Researcher: The target is a DUF1659 domain-containing protein from Fictibacillus, possibly just one domain of it: MASISLMGSDLRLVFDAGMKGEKQIFKSKNLPHIKTTASPQQLVDTANAIASLQKLPLFSVERNDTNSILA

The starting nanobody, numbered sequentially, is: QVQLQESGGGLVQPGGSLRLSCSASGSTSIINAMGWYRQALGKQRELVANIGRQGYTRYIDSVKGRFTISRDNAKNMVYLQMNSLKPEDTAVYFCNAARFLGYYDISTEDYWGQGTQVTVSS

Backbone model:
Amino acid sequence: MASISLMGSDLRLVFDAGMKGEKQIFKSKNLPHIKTTASPQQLVDTANAIASLQKLPLFSVERNDTNSILA
Amino acid sequence: QVQLQESGGGLVQPGGSLRLSCSASGSTSIINAMGWYRQALGKQRELVANIGRQGYTRYIDSVKGRFTISRDNAKNMVYLQMNSLKPEDTAVYFCNAARFLGYYDISTEDYWGQGTQVTVSS
């Protein structure tokens, strides 16, 4: 039977980069090689800590997972 | 495809309050941000407030302290509590859902509701 194995995770922080005209614009930063065992709360806490060290307000926190397909 | 349905608009006197609701249906897992825009007669549509999945928000200056945006991720709902309403808040209010696209510079793919009229008049 085929299965899925989690190989790695990246944390993507999306920042509020202000306005262009009447539309909000965003920028992102990717933190690679996060522990696959990190809890959602650990990820949010880390994102907020990183955001506190730079100017742009945090707007979104996302986790990107890479999985392999095993037969 | 994301479909948005607003409710809660109406006529209210200055100083009054209204609560707008918006439900999202369809491919809602792609939505990164939900928010409210408004368009007054003869003006461009402008952001009112936006909220991300974790509850981070942005408000335009003219509504800060009077409007509160909130989001229920499990129900795919976004709300706008509007207090201390002024005649200049009169507009059609549109629910918006945005999918983030791109890598470093984020652009948005936007989905819109049909709009709900808010009229602040004596």

Modeller: Every structure and effect on binding here comes from computation, not experiment.

Researcher: Take valine in place of the binder's Ala33 (CDR1), which rests on target Phe59, and lysine in place of Arg58 (CDR2), which salt-bridges target Asp16. How does that fare?

Modeller: It is predicted to fare better, and becomes the baseline. Lysine keeps the salt bridge, while valine may fill the space beside Phe59 more fully. Neither swap can take sole credit.

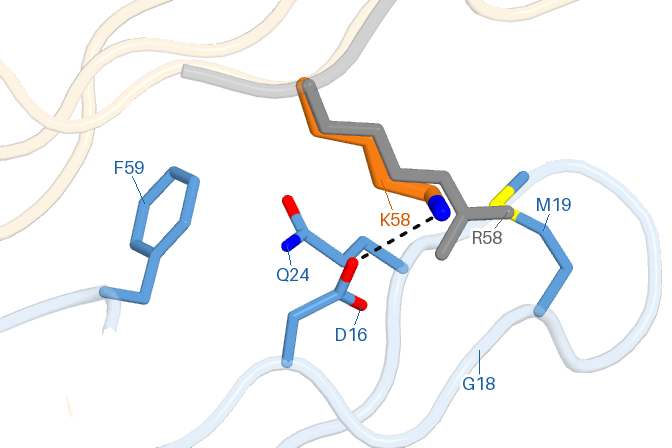
Lysine (orange) in place of Arg58 (gray), near target Asp16, Met19 and Gln24 (blue). Each close-up shows one of several predicted models, with close polar atoms joined by dashes; a bond that most other predictions lack is treated as absent in the text.

Researcher: Imagine threonine for Val33, arginine for Tyr56 (CDR2), and isoleucine for both Phe100 and Tyr103 (CDR3). Tyr56 lies on target Leu58 and Phe59, Phe100 on Val14 and Phe26, and Tyr103 on Asn30. How would affinity compare?

Modeller: Predicted affinity is far lower. Arg56 still reaches Leu58 and Phe59, but Ile100 leaves Phe26 and Ile103 loses the hydrogen bond to Asn30. Removing three aromatic rings probably costs too much packing.

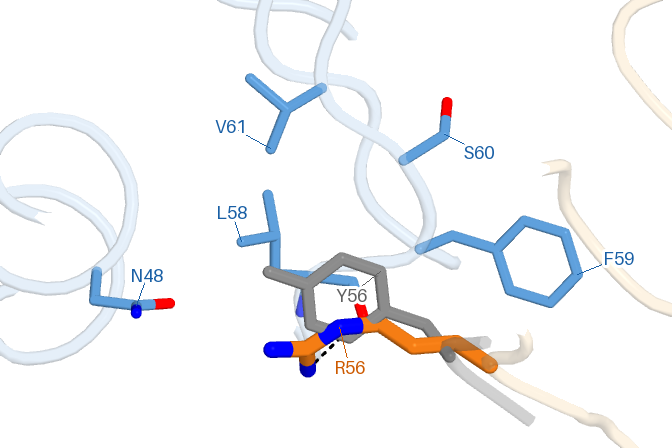
Arginine in place of Tyr56, near target Leu58 and Phe59.

Researcher: What's the verdict on lysine for Asn32 (CDR1), which hydrogen-bonds target Glu62, with glycine for Tyr56, tryptophan for Phe100 and phenylalanine for Tyr103?

Modeller: Unfavourable, with weaker predicted binding. Lys32 salt-bridges Glu62 and Trp100 reaches target Phe59, but Gly56 only grazes that residue and Phe103 drops the hydrogen bond to Asn30. Those losses may outweigh the gains.

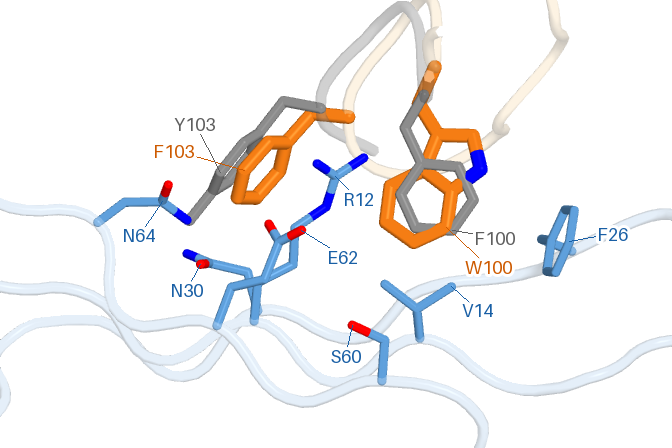
Tryptophan for Phe100 and phenylalanine for Tyr103, near target Arg12, Phe26 and Asn30.

Researcher: How about proline for Val33, serine for Thr57 (CDR2), valine for Phe100 and phenylalanine for Tyr104 (CDR3)? Thr57 skims target Phe59, and Tyr104's backbone bonds to target Ser28.

Modeller: It fares far worse in the prediction, with no reliable binding arrangement. Proline might distort CDR1, and valine offers much less surface than a ring.

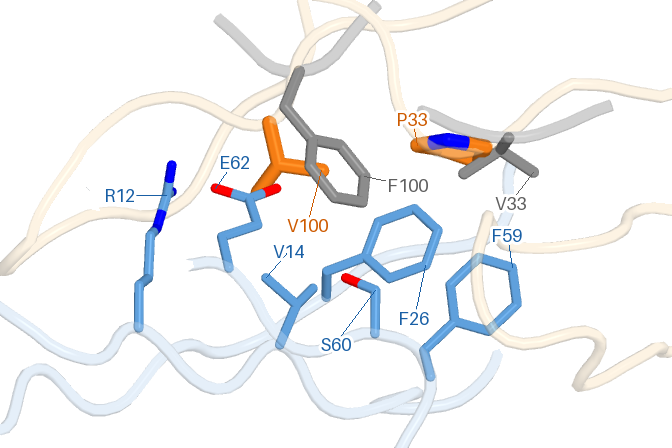
Valine for Phe100 and proline for Val33, near target Val14, Phe26 and Phe59.

Researcher: Suppose threonine replaces Asn50 (CDR2), which bonds to target Gln24 and touches Phe59, and isoleucine replaces Ala98 (CDR3), which has no steady contact. What happens to affinity?

Modeller: It is predicted to fall sharply. Thr50 keeps the Gln24 bond and Ile98 meets target Phe26, but the binder's Thr50, Gln54 and Tyr56 all lose contacts. CDR2 may sit less well in this combination.

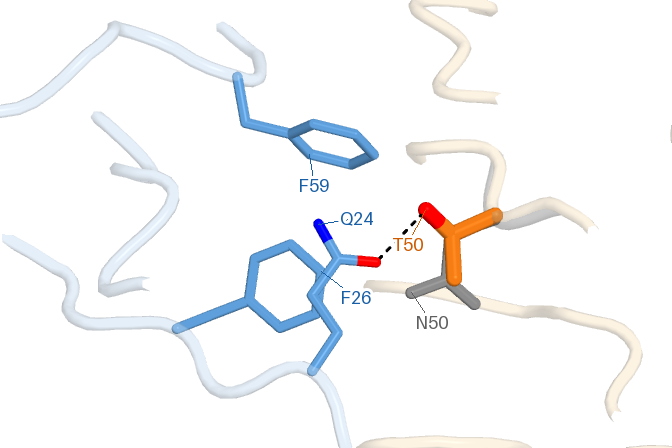
Threonine in place of Asn50 near target Gln24, Phe26 and Phe59, with the old binder laid onto the new pose.

Researcher: Your verdict on glutamate for Lys58, the partner of target Asp16, and alanine for Tyr103, which bonds to target Arg12, Ser28 and Asn30?

Modeller: Strongly unfavourable for predicted binding, and no dependable pose emerges. Glutamate would probably repel Asp16, while alanine removes the ring that lies against Asn30.

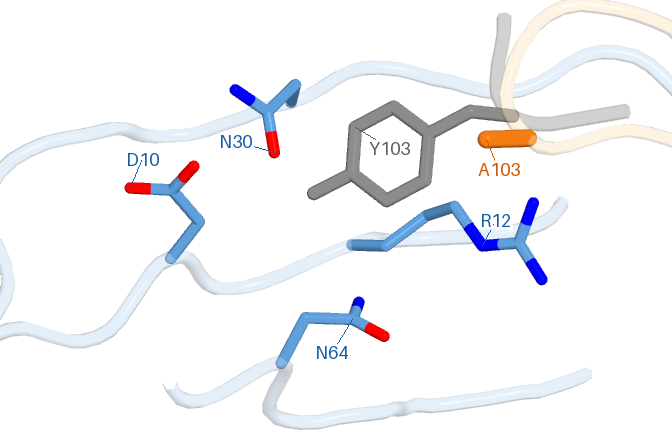
Alanine in place of Tyr103 near target Arg12 and Asn30, laid onto the earlier pose.

Researcher: How does a variant fare with alanine for Val33, serine for Gly52 (CDR2), arginine for Lys58 and histidine for Asp110 (CDR3)? Gly52 brushes target Phe59, and Asp110 salt-bridges target Lys23.

Modeller: Worse, by prediction. Ser52 bonds to Phe59's backbone and Arg58 holds Asp16, but His110 finds no steady partner and the binder's Thr108 loses its bond to Lys23. That loosening, or the smaller residue at 33, could be responsible.

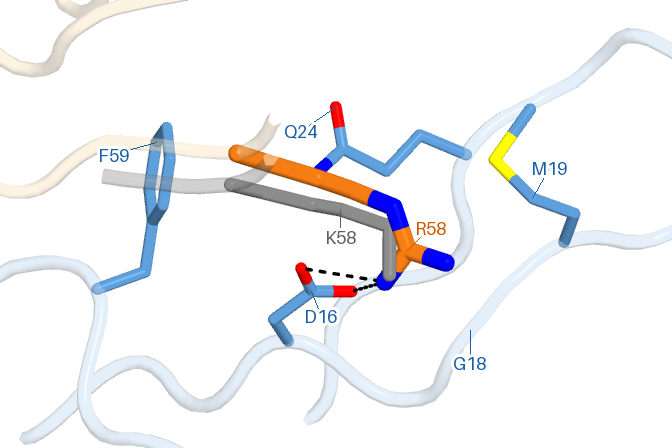
Arginine in place of Lys58, near target Asp16, Gly18 and Met19.

Researcher: Picture alanine for Tyr56, lysine for Tyr103, and glutamine for both Asp110 and Ile106, a CDR3 residue lying on target Val14, Phe26 and Ser28. Where does affinity go?

Modeller: Far lower, as modelled. Lys103 gains a salt bridge to target Asp10, but Ala56 leaves Leu58, Gln106 leaves Val14, and Gln110 lets go of Lys23. One new charge pair apparently cannot repay so much lost contact.

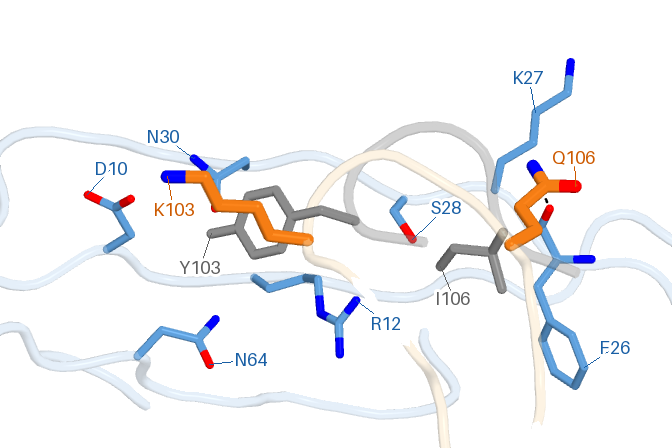
Glutamine for Ile106 and lysine for Tyr103, near target Asp10, Phe26 and Ser28.

Researcher: What's the verdict on glycine for Asn32, leucine for both Val33 and Asn50, and methionine for Gly52? The last three all border target Phe59.

Modeller: Very unfavourable, with much weaker predicted binding and no trustworthy pose. Three larger side chains may overcrowd the space around Phe59.

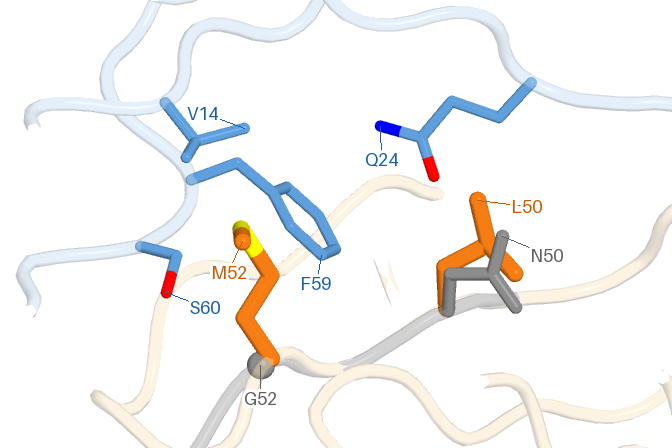
Leucine for Asn50 and methionine for Gly52 near target Gln24 and Phe59, laid onto the earlier pose.

Researcher: How does serine for Gly52 fare with arginine for Lys58, lysine for Ala98 and threonine for Ser107 (CDR3)? Neither Ala98 nor Ser107 steadily touches the target.

Modeller: It is predicted to fare worse. Lys98 only skims target Gln24 and Phe26, Thr107 stays free, and the binder's Thr108 and Asp110 lose their bonds to target Lys23. The added positive charge may disturb that pairing.

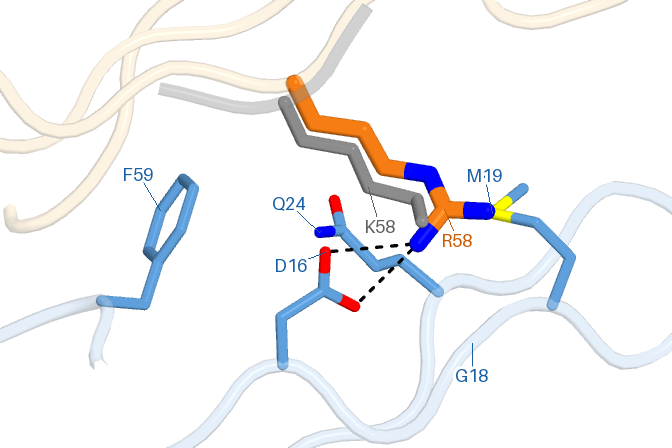
Arginine in place of Lys58, beside target Asp16, Met19 and Gln24.

Researcher: And affinity with only serine for Gly52, beside target Phe59, and arginine for Lys58, opposite target Asp16?

Modeller: Predicted affinity is roughly unchanged, so the baseline stays. Serine adds its bond to Phe59's backbone and arginine keeps the salt bridge, while the binder's Tyr56 loses a bond to target Asn48. This suggests that the earlier variants containing this pair suffer from their other swaps.

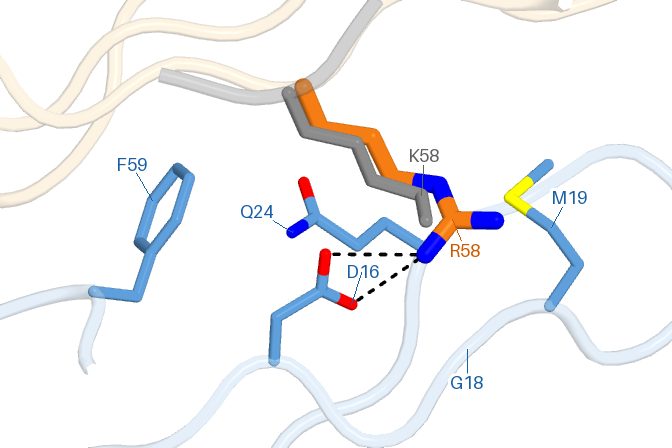
Arginine in place of Lys58, with target Asp16, Gln24 and Phe59.

Researcher: What's the verdict on threonine for both Asn50 and Asp110, serine for Gly52 and tryptophan for Phe100? Asn50 bonds to target Gln24, Asp110 pairs with Lys23, and Phe100 covers Val14, Phe26 and Ser60.

Modeller: Favourable: predicted binding improves, and all four enter the baseline. Thr50 keeps Gln24, Ser52 bonds to Phe59's backbone, and the broader Trp100 extends to target Glu62. The binder's Val33 now meets Phe26 too. Fuller packing may explain the gain, and the Lys23 salt bridge proves dispensable here.

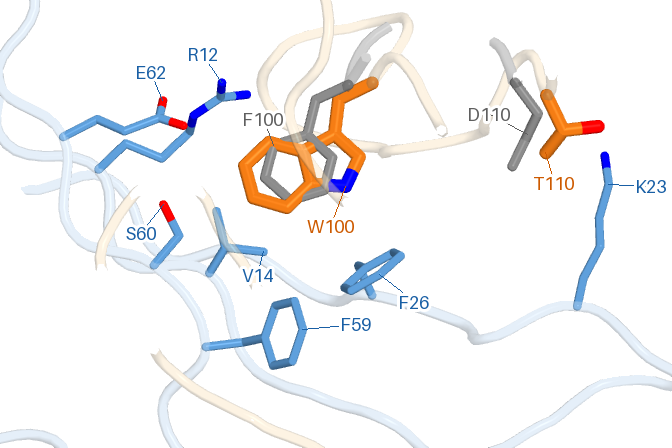
Tryptophan for Phe100 and threonine for Asp110, near target Lys23, Phe26 and Glu62.

Researcher: How does glutamate for Ser52 fare with arginine for Lys58, phenylalanine for Tyr103 and threonine for Ile106? Ser52 holds target Phe59, Tyr103 now bonds to Asn30 and Asn64, and Ile106 covers Val14 and Phe26.

Modeller: Far worse in the model, and the binder shifts. Glu52 leaves Phe59, Arg58 leaves Asp16, and Thr106 hardly touches the target, although Phe103 packs widely. Losing these anchors probably undermines the fit.

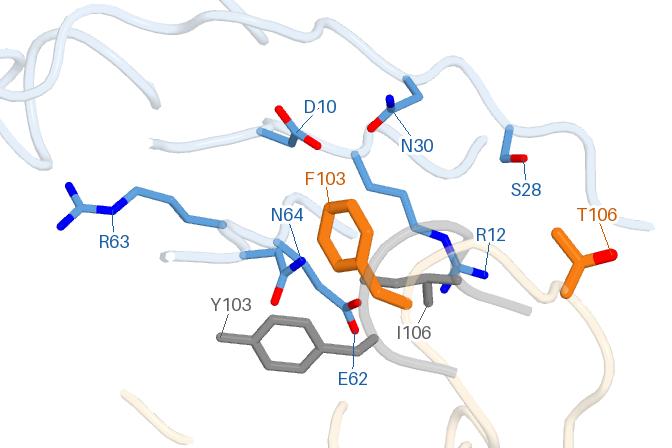
Phenylalanine for Tyr103 and threonine for Ile106 near target Arg12, Ser28 and Asn30, with the old binder laid onto the new pose.

Researcher: Imagine arginine for both Ile51 (CDR2) and Lys58, lysine for Tyr56 and leucine for Ile106. Ile51 grazes target Phe59, while Tyr56 spans Leu58 through Val61. How would affinity compare?

Modeller: Expect it to be far lower, with no convincing pose. Lysine is probably a poor substitute for the ring on that largely nonpolar patch, and arginine at 51, a position that usually faces inward, could disrupt CDR2.

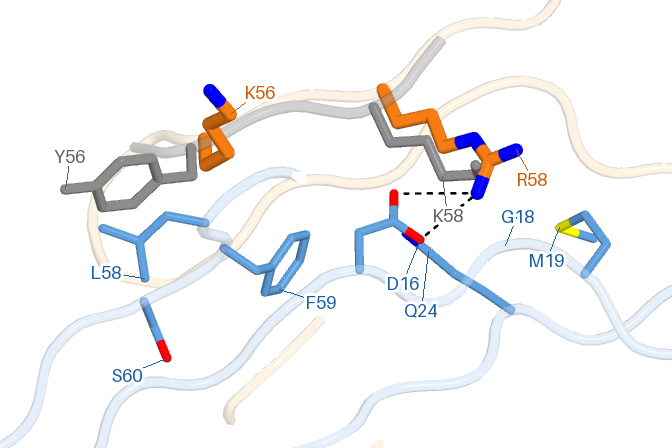
Arginine for Lys58 and lysine for Tyr56, near target Asp16, Leu58 and Phe59.

Researcher: Your verdict on aspartate for Thr50, isoleucine for Ser52, phenylalanine for Tyr56 and alanine for Lys58? These face target Gln24, Phe59, Leu58 and Asp16, respectively.

Modeller: Strongly unfavourable for predicted binding, and the pose is again uncertain. Alanine cannot form the salt bridge and isoleucine lacks serine's hydroxyl, so CDR2 plausibly loses its polar anchors.

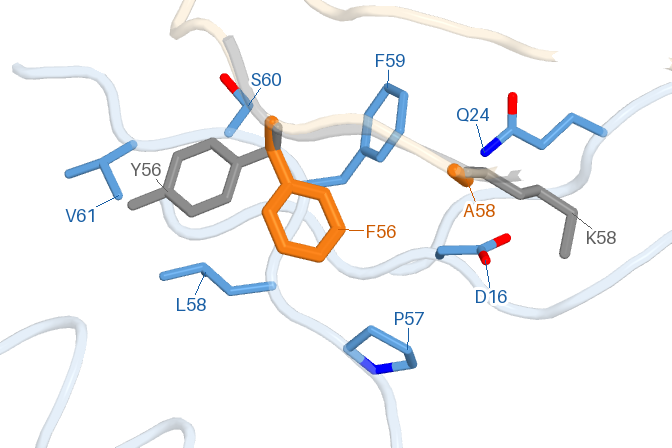
Phenylalanine for Tyr56 and alanine for Lys58 near target Asp16, Leu58 and Phe59, laid onto the earlier pose.

Researcher: How does alanine for Gln54 (CDR2) fare with isoleucine for Ala98, tryptophan for Tyr103 and threonine for Ser107? Gln54 bonds to target Ser60 and Val61, and Tyr103 lies on Arg12, Asn30 and Asn64.

Modeller: It is predicted to fare better, making this the baseline. Ile98 meets target Phe26, and Trp103 keeps a bond to Asn30 while spreading onto Asp10, Glu62 and Arg63. Ala54 just rests on Ser60, and Thr107 stays free. The added packing probably outweighs the lost hydrogen bonds, though no swap is isolated.

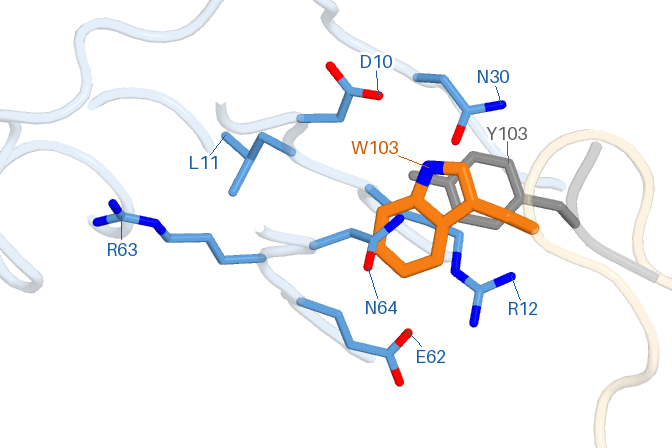
Tryptophan in place of Tyr103, near target Asp10, Arg12, Asn30 and Glu62.

Researcher: Suppose threonine replaces Ser52, which bonds to target Phe59's backbone, and phenylalanine replaces Tyr56, which covers target Leu58 through Val61. What of affinity?

Modeller: Predicted affinity is far lower. Thr52 touches Phe59 without the hydrogen bond, and Phe56 slips off Leu58 and Phe59. The fit seems tight enough that an added methyl, a missing hydroxyl or both can upset it.

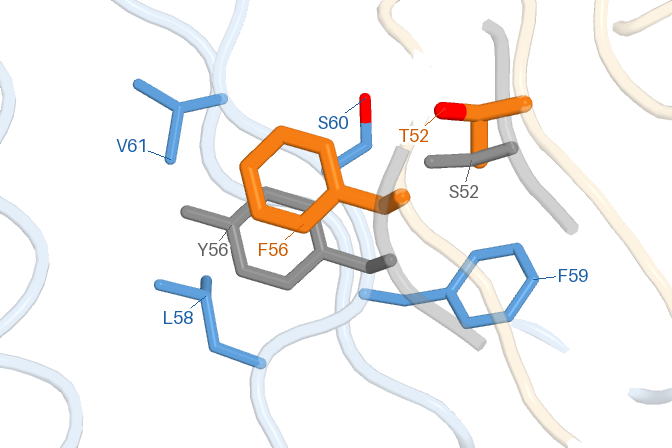
Phenylalanine for Tyr56 and threonine for Ser52, near target Leu58, Phe59 and Ser60.

Researcher: Which design comes out best?

Modeller: The baseline that introduces Trp103. It has a confidently modelled interface and is predicted to bind far better than the start: QVQLQESGGGLVQPGGSLRLSCSASGSTSIINVMGWYRQALGKQRELVATISRAGYTKYIDSVKGRFTISRDNAKNMVYLQMNSLKPEDTAVYFCNAIRWLGWYDITTETYWGQGTQVTVSS

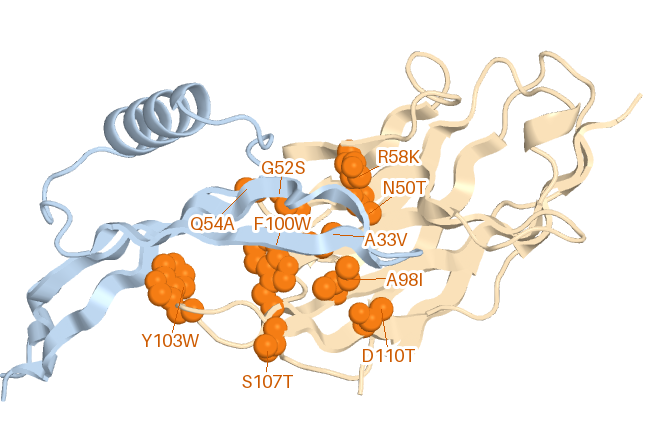
The final complex, with the target pale blue, the binder pale orange and the changed side chains as orange spheres.

Researcher: So what does this target want from a binder?

Modeller: The predictions favour broad packing across its strands, though grouped swaps leave individual contributions uncertain. In the binder's CDR3, that means tryptophan at 100 over target Val14 and Phe26, tryptophan at 103 against Arg12 and Asn30, and isoleucine at 98 and 106 on Phe26. Around target Phe59, they favour compact binder residues, Val33 and Ser52, alongside Tyr56. The binder's Thr50 supplies a hydrogen bond to target Gln24, and a positive charge at 58 pairs with target Asp16.

They argue against crowding Phe59, removing the aromatic rings, making 106 polar, or losing the charge at 58. Every variant that replaces the binder's Tyr56 is predicted to bind more weakly, even with phenylalanine. Thr50 and Ile98 appear both in a much poorer variant and in the best design, so judge each side chain together with its neighbours.